The target was an Sm protein from Parabasalia: MSEKPMPQDYIRLSMEKRVKVKVQEGQELEGVLHAYDEHYNIILGDVLESIMGLDKNGKFIPVRQNQIDMLFVRGDRIVSIATI

The starting design was a minibinder of 66 residues: MPKKVKIELDDGNLNIEIETDGDTIRVEIKDASKEMLKAAIEYLKKKFKDNPELQALLDALEEKLS

Here is the predicted structure of the unmutated complex.
């Protein structure tokens, strides 16, 4: 079954679970889903933010990682959400 | 006594950075509705219920949103 990002039932069932969120422009977020709204804006808790970049050989790697206790992510930036 | 405190609350934005011995509390919220900001504050109150200085901060922030 092809997965569509963010059907309402999938988001609701992901509440209070740790999710991996891929956002536009090469950021990856991992955290606990605490809230969402009708526009699929979300609030994540206990977040590991990975900012991706290119190394000397042109490979995508995490170039910065930050720990954030709570992060709001606009729904229009979200590419995918997957429970982990 | 915390080593660093940064707090920003304006229309749609909540930014908190509190650094203590061994712990850093970071909250980054941008362009959120008032309802989402209130939900975030209520969750933070539950998450950090044993931190009275943060509770006082969150109460003050919640009052500003009212």
């Amino acid at each position: 079954m092809s997965e569509k990002p963010m059907p309402q039932d999938y988001i609701r069932l992901s509440m209070e679970k740790r999710v991996k969120v891929k956002v536009q422009e090469g950021q990856e977020l991992e955290g606990v889903l605490h809230a969402y709204d009708e526009h699929y804006n979300i609030i994540l808790g206990d977040v590991l933010e990975s900012i991706m970049g290119l190394d000397k050989n042109g490979k995508f790697i995490p170039v910065r990682q930050n720990q954030i206790d709570m992060l709001f992510v606009r729904g229009d930036r979200i590419v995918s959400i997957a429970t982990i | 006594m915390p080593k660093k405190v940064k707090i920003e609350l304006d229309d749609g934005n909540l930014n908190i950075e509190i650094e203590t011995d061994g712990d850093t509390i970071r909250v980054e919220i941008k362009d959120a509705s008032k309802e989402m900001l209130k939900a975030a504050i209520e969750y933070l109150k539950k998450k950090f219920k044993d931190n009275p200085e943060l509770q006082a901060l969150l109460d003050a922030l919640e009052e500003k949103l009212s």

The site lay mainly on the target's β-strands, where the nonpolar I42, I43, I68, M70, L71 and F72 were accompanied by H34, D37 and the loop residues D69 and R74. The starting design, the first baseline, could not be placed reliably on the target. All structures, gains, losses and neutral effects described here were computed, not measured.

## Variant 1: A32V and A40R

A32V altered a binder loop and A40R the first helix; neither alanine had assignable contacts. Modeling suggested that the binder lost affinity. No dependable binding mode emerged to explain why, and both changes were dropped.

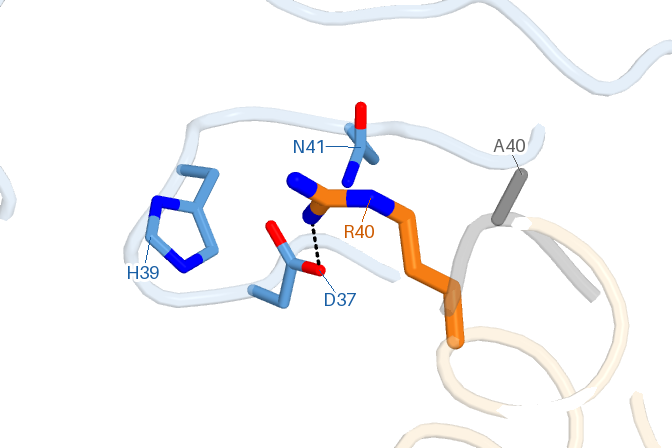
A40R near target D37, H39 and N41, with the old binder overlaid on the new pose (old side chain gray, new orange, target residues blue). Only one of the repeated predictions is pictured each time, with dashes for its possible hydrogen bonds; a bond that most other predictions lack is treated as absent in the text.

## Variant 2: V27I and E28N

V27I and E28N changed neighbors in the binder's third strand, both without known partners. The predicted hold on the target was weaker. Placement remained uncertain, and the baseline stood.

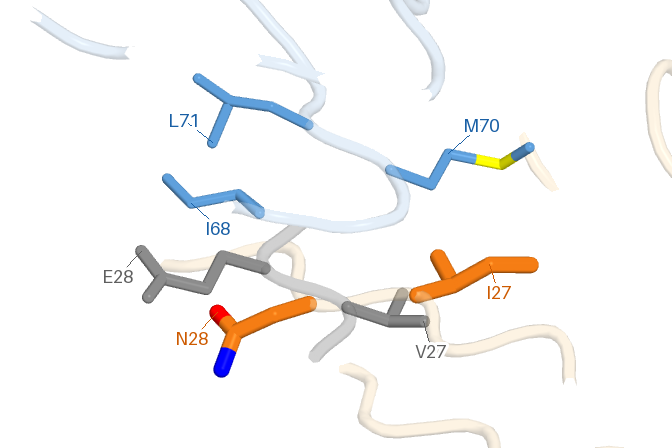
V27I and E28N beside target I68, M70 and L71.

## Variant 3: I7V and E28I

I7V in the first strand accompanied E28I in the third, again with no established contacts. The model left binding about the same. The binder still lacked a defined position, and neither change was kept.

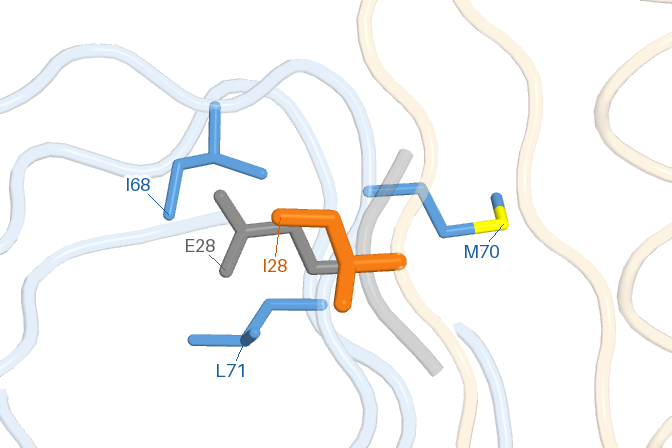
E28I with target I68, M70 and L71.

## Variant 4: M1S and A40G

M1S at the N-terminus and A40G in the first helix shrank two residues whose contacts were unknown. Modeling suggested that affinity was roughly retained. The complex stayed unresolved, and the starting design remained the baseline.

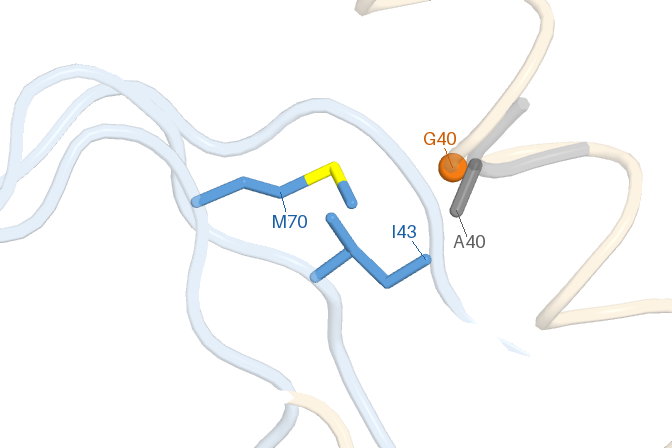
A40G near target I43 and M70.

## Variant 5: Y43F and F48I

Y43F removed a hydroxyl from the first helix, and F48I removed a ring from a loop; neither original residue had identifiable partners. The computed hold was weaker. With no trustworthy geometry, the cause stayed open, and the pair was discarded.

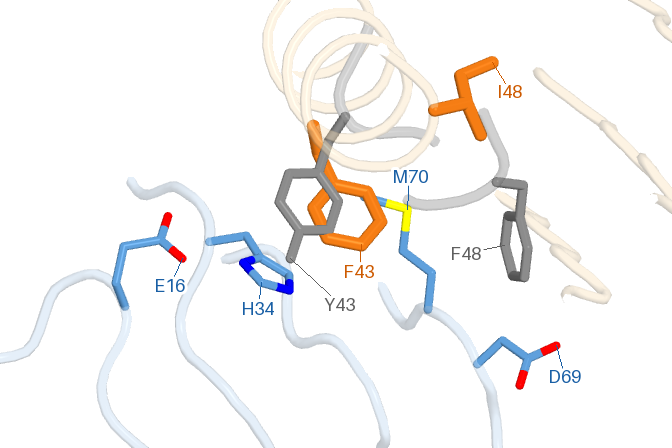
Y43F and F48I with target E16, H34, D69 and M70.

## Variant 6: I25Y and Y43L

I25Y added an aromatic ring to the third strand, while Y43L removed one from the first helix. Neither old residue had definable contacts. The model indicated a far stronger interface, and this variant became the baseline.

The binder now took a well-defined position. Its Y25 lay against target D69, and its L43 against target H34, I43 and M70. Its third strand formed backbone hydrogen bonds with target D69, M70 and F72, as adjacent strands do in a β-sheet. Leucine may have fitted the largely nonpolar patch better than the longer, hydroxyl-tipped tyrosine, although neither change was tested alone.

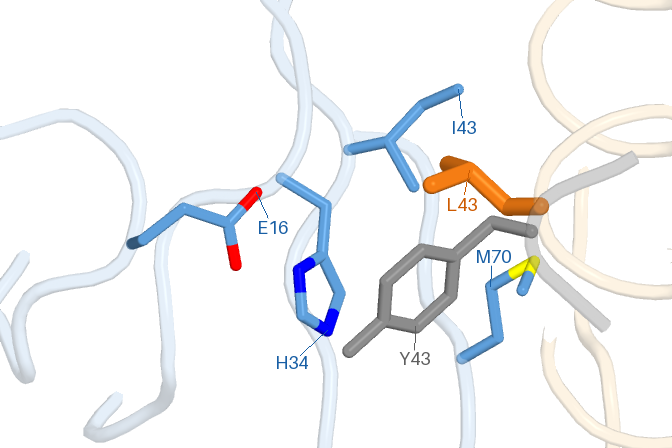
Y43L among target E16, H34, I43 and M70.

## Variant 7: Y25N and L44Y

Y25N replaced the strand residue resting on target D69, and L44Y the helix residue touching target M70. Modeling suggested a large loss of affinity, so the baseline stood. The binder no longer had a reliable placement. Asparagine may have offered too little packing surface, or tyrosine may have crowded the methionine.

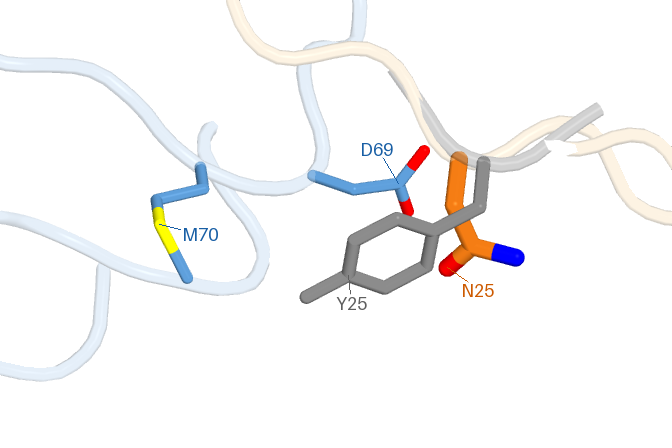
Y25N, overlaid on the baseline pose, near target D69 and M70.

## Variant 8: R26Y and A32V

R26Y changed a strand residue whose backbone was hydrogen-bonded to target D69 and M70. A32V enlarged the loop alanine that met target F72. The predicted hold was much weaker, and both were dropped. The binding mode became uncertain; possibly the branched valine needed more room than the loop allowed, though the tyrosine could equally have been responsible.

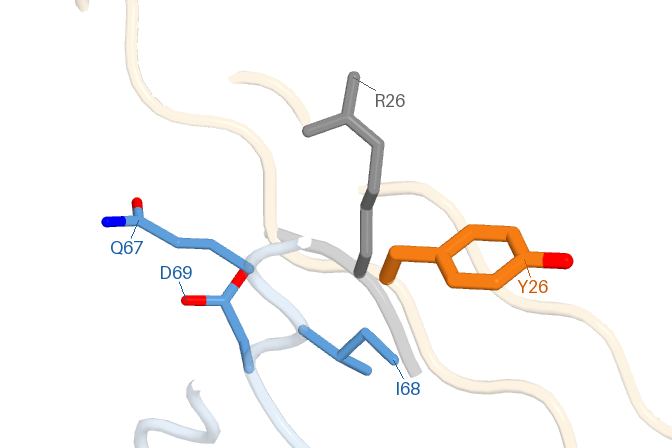
R26Y, overlaid on the baseline pose, beside target Q67, I68 and D69.

## Variant 9: R26A and V27M

R26A shortened the strand residue paired with target D69 and M70, while V27M lengthened its neighbor, which touched target M70. In the model, the interface weakened sharply, and the baseline was retained. No clear placement survived. Alanine and methionine can both make backbone hydrogen bonds, so the cause may have been poorer packing or a less stable strand.

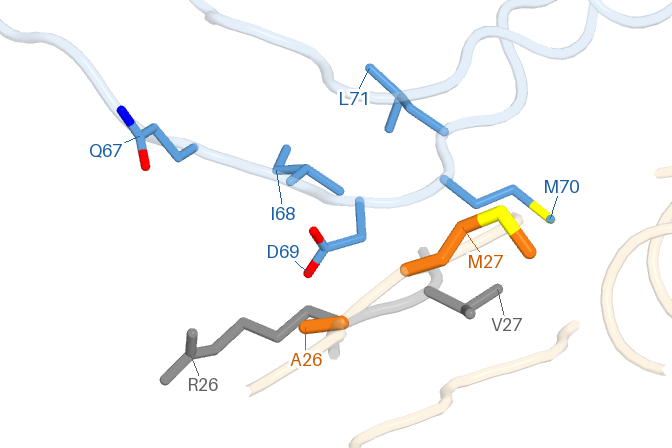
R26A and V27M, overlaid on the baseline pose, along target Q67 to L71.

## Variant 10: D31E and A40N

D31E extended a loop residue joined to target R74 by a backbone hydrogen bond. A40N replaced a helix alanine that only grazed target I43 and M70. Modeling suggested that affinity fell steeply, and neither change was kept. New contacts could not be assigned. An amide beside nonpolar residues may have shed water without finding hydrogen-bond partners, or glutamate may have disturbed the loop.

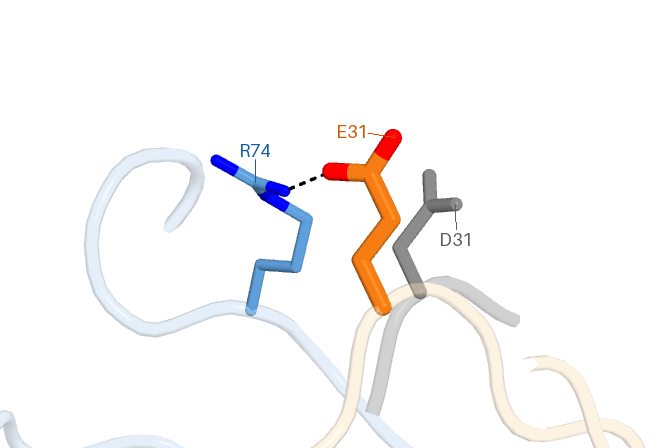
D31E near target R74.

## Variant 11: V27F and A39K

V27F enlarged the strand valine on target M70, and A39K put a charge where the helix brushed target I43. The computed hold was far weaker, leaving the baseline in place.

Binder F27 reached target M70, L71 and F72, and binder K39 met target A35. Salt bridges formed from binder D31 to target R74 and from binder K47 to target D69. However, binder R26 lost its backbone hydrogen bonds to target D69 and M70. The bulky ring may have wedged the strands apart, at a cost that the added contacts did not repay.

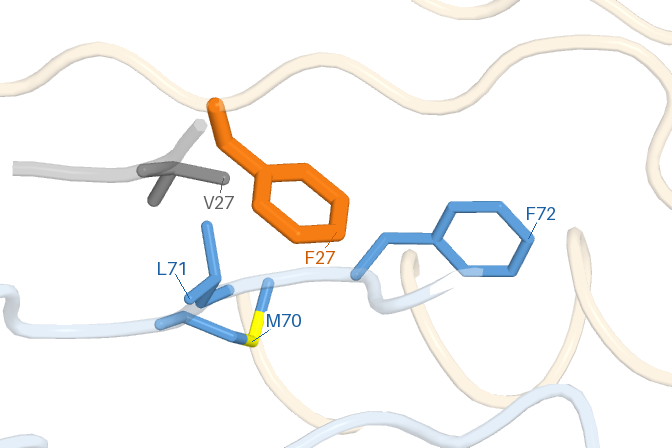
V27F against target M70, L71 and F72.

## Variant 12: A32F and L43F

A32F put a ring at the loop contact with target F72, and L43F put another at the helix contact with target H34, I43 and M70. The model showed a greatly weakened interface, and both were discarded. The binder could no longer be positioned with confidence. Crowding was plausible, since earlier variants with a larger residue at binder position 32 or a ring at 43 had also fared poorly.

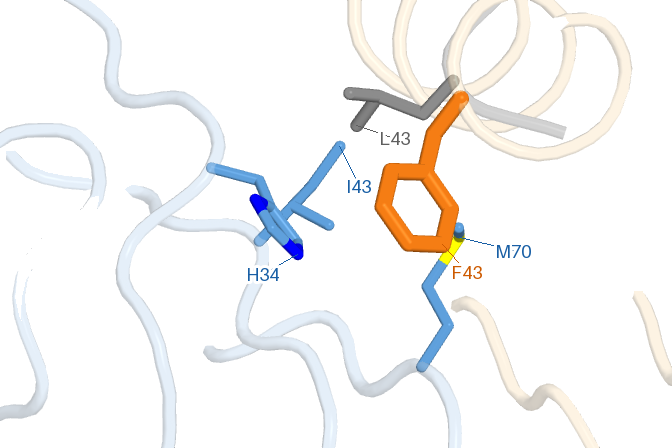
L43F, overlaid on the baseline pose, with target H34, I43 and M70.

## Variant 13: E28I and A39I

E28I replaced a strand glutamate that leaned on target I68 and paired through its backbone with target M70 and F72. A39I enlarged the helix alanine that skimmed target I43. Modeling suggested that the binder gained affinity, and both changes entered the baseline.

Binder I28 preserved the glutamate's contacts and added target L71, while binder I39 settled against target I43. The gain probably came from burying more nonpolar surface with the strand pairing intact, though the two contributions could not be separated. E28I had brought no evident benefit alongside I7V, perhaps because that binder lacked a settled interface.

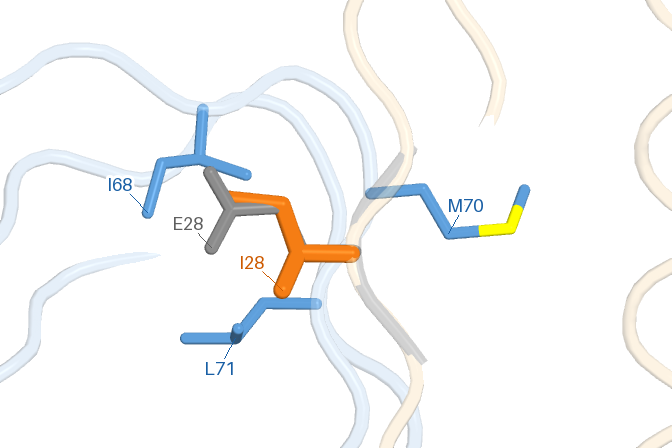
E28I beside target I68, M70 and L71.

## Variant 14: P2G and K30R

P2G changed a loop proline with no persistent target contact, and K30R a strand lysine at the fringe of target F72 and R74. The predicted hold was weaker, so the baseline stood. Binder G2 and R30 engaged the target as little as their predecessors had, and the contacts did not explain the loss.

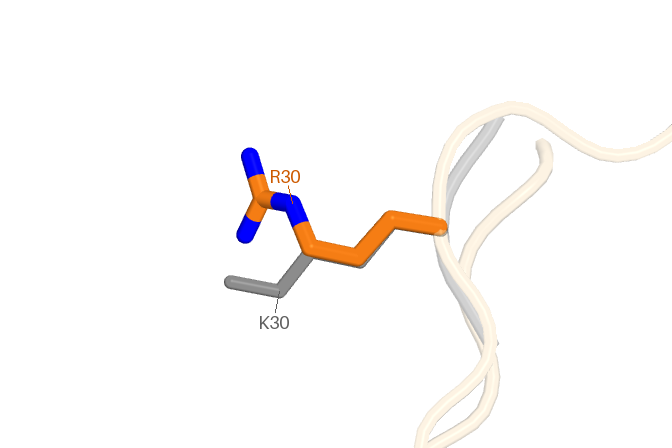
K30R, with no target residue near enough to be drawn.

## Variant 15: R26V and M36I

R26V altered the strand residue bonded to target D69 and M70. M36I replaced a helix methionine spanning target D37, I42, I43 and F72. According to the model, the interface became much weaker, and the pair was dropped.

Binder V26 kept the backbone hydrogen bonds, but binder I36 reached only target I43 and F72. The shorter, branched isoleucine probably could not fill the space that flexible methionine had occupied. Losing arginine may also have mattered, as every variant replacing it did badly.

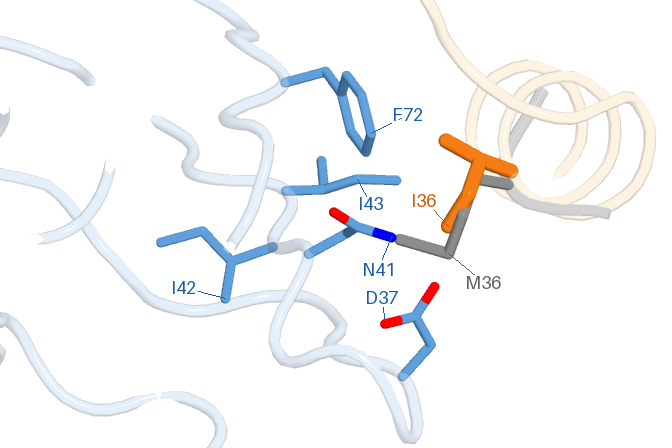
M36I among target D37, N41, I42, I43 and F72.

## Variant 16: I29L and D31G

I29L reshaped a strand residue lying on target F72, and D31G removed the side chain of the loop residue bonded to target R74. Modeling suggested a large drop in affinity, and neither was kept. Binder L29 still met target F72, but binder G31 lost the hydrogen bond and only brushed target F72 and R74. Glycine may have loosened the loop, and leucine may have supported the strand less well.

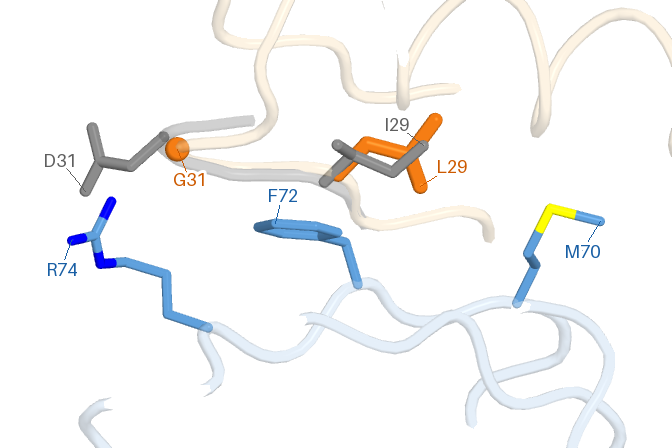
I29L and D31G near target M70, F72 and R74.

## What the predictions favored

The best design overall was variant 13, carrying I25Y, E28I, A39I and Y43L, and it was predicted to bind far better than the starting design: MPKKVKIELDDGNLNIEIETDGDTYRVIIKDASKEMLKIAIELLKKKFKDNPELQALLDALEEKLS

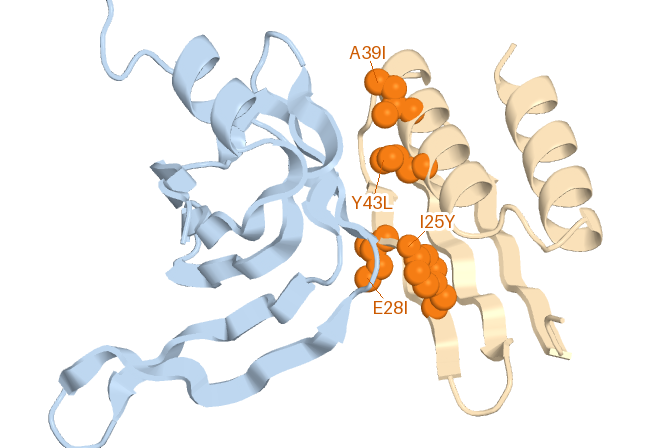
The final complex, with the target pale blue, the binder pale orange and side chains differing from the start as orange spheres.

The predictions favored a binder strand paired with the target's backbone through binder positions 26 and 28, with arginine retained at 26. Along that strand, they favored tyrosine at 25 against target D69 and β-branched nonpolar residues at 27 to 29, covering target I68, M70, L71 and F72. In the following loop, the preferred residues were aspartate at 31, hydrogen-bonded to target R74, and a small alanine at 32.

On the binder's helix, the predictions favored long, flexible methionine at 36, isoleucine at 39, alanine at 40 and leucines at 43 and 44, together covering the patch around target I43 and M70. They disfavored rings at binder positions 27, 32, 43 and 44, polar or charged residues at 39 and 40, and glycine at 31. Because the changes came in pairs, these individual preferences remained inferences. More broadly, added contact appeared to help predicted binding only when the backbone pairing was preserved.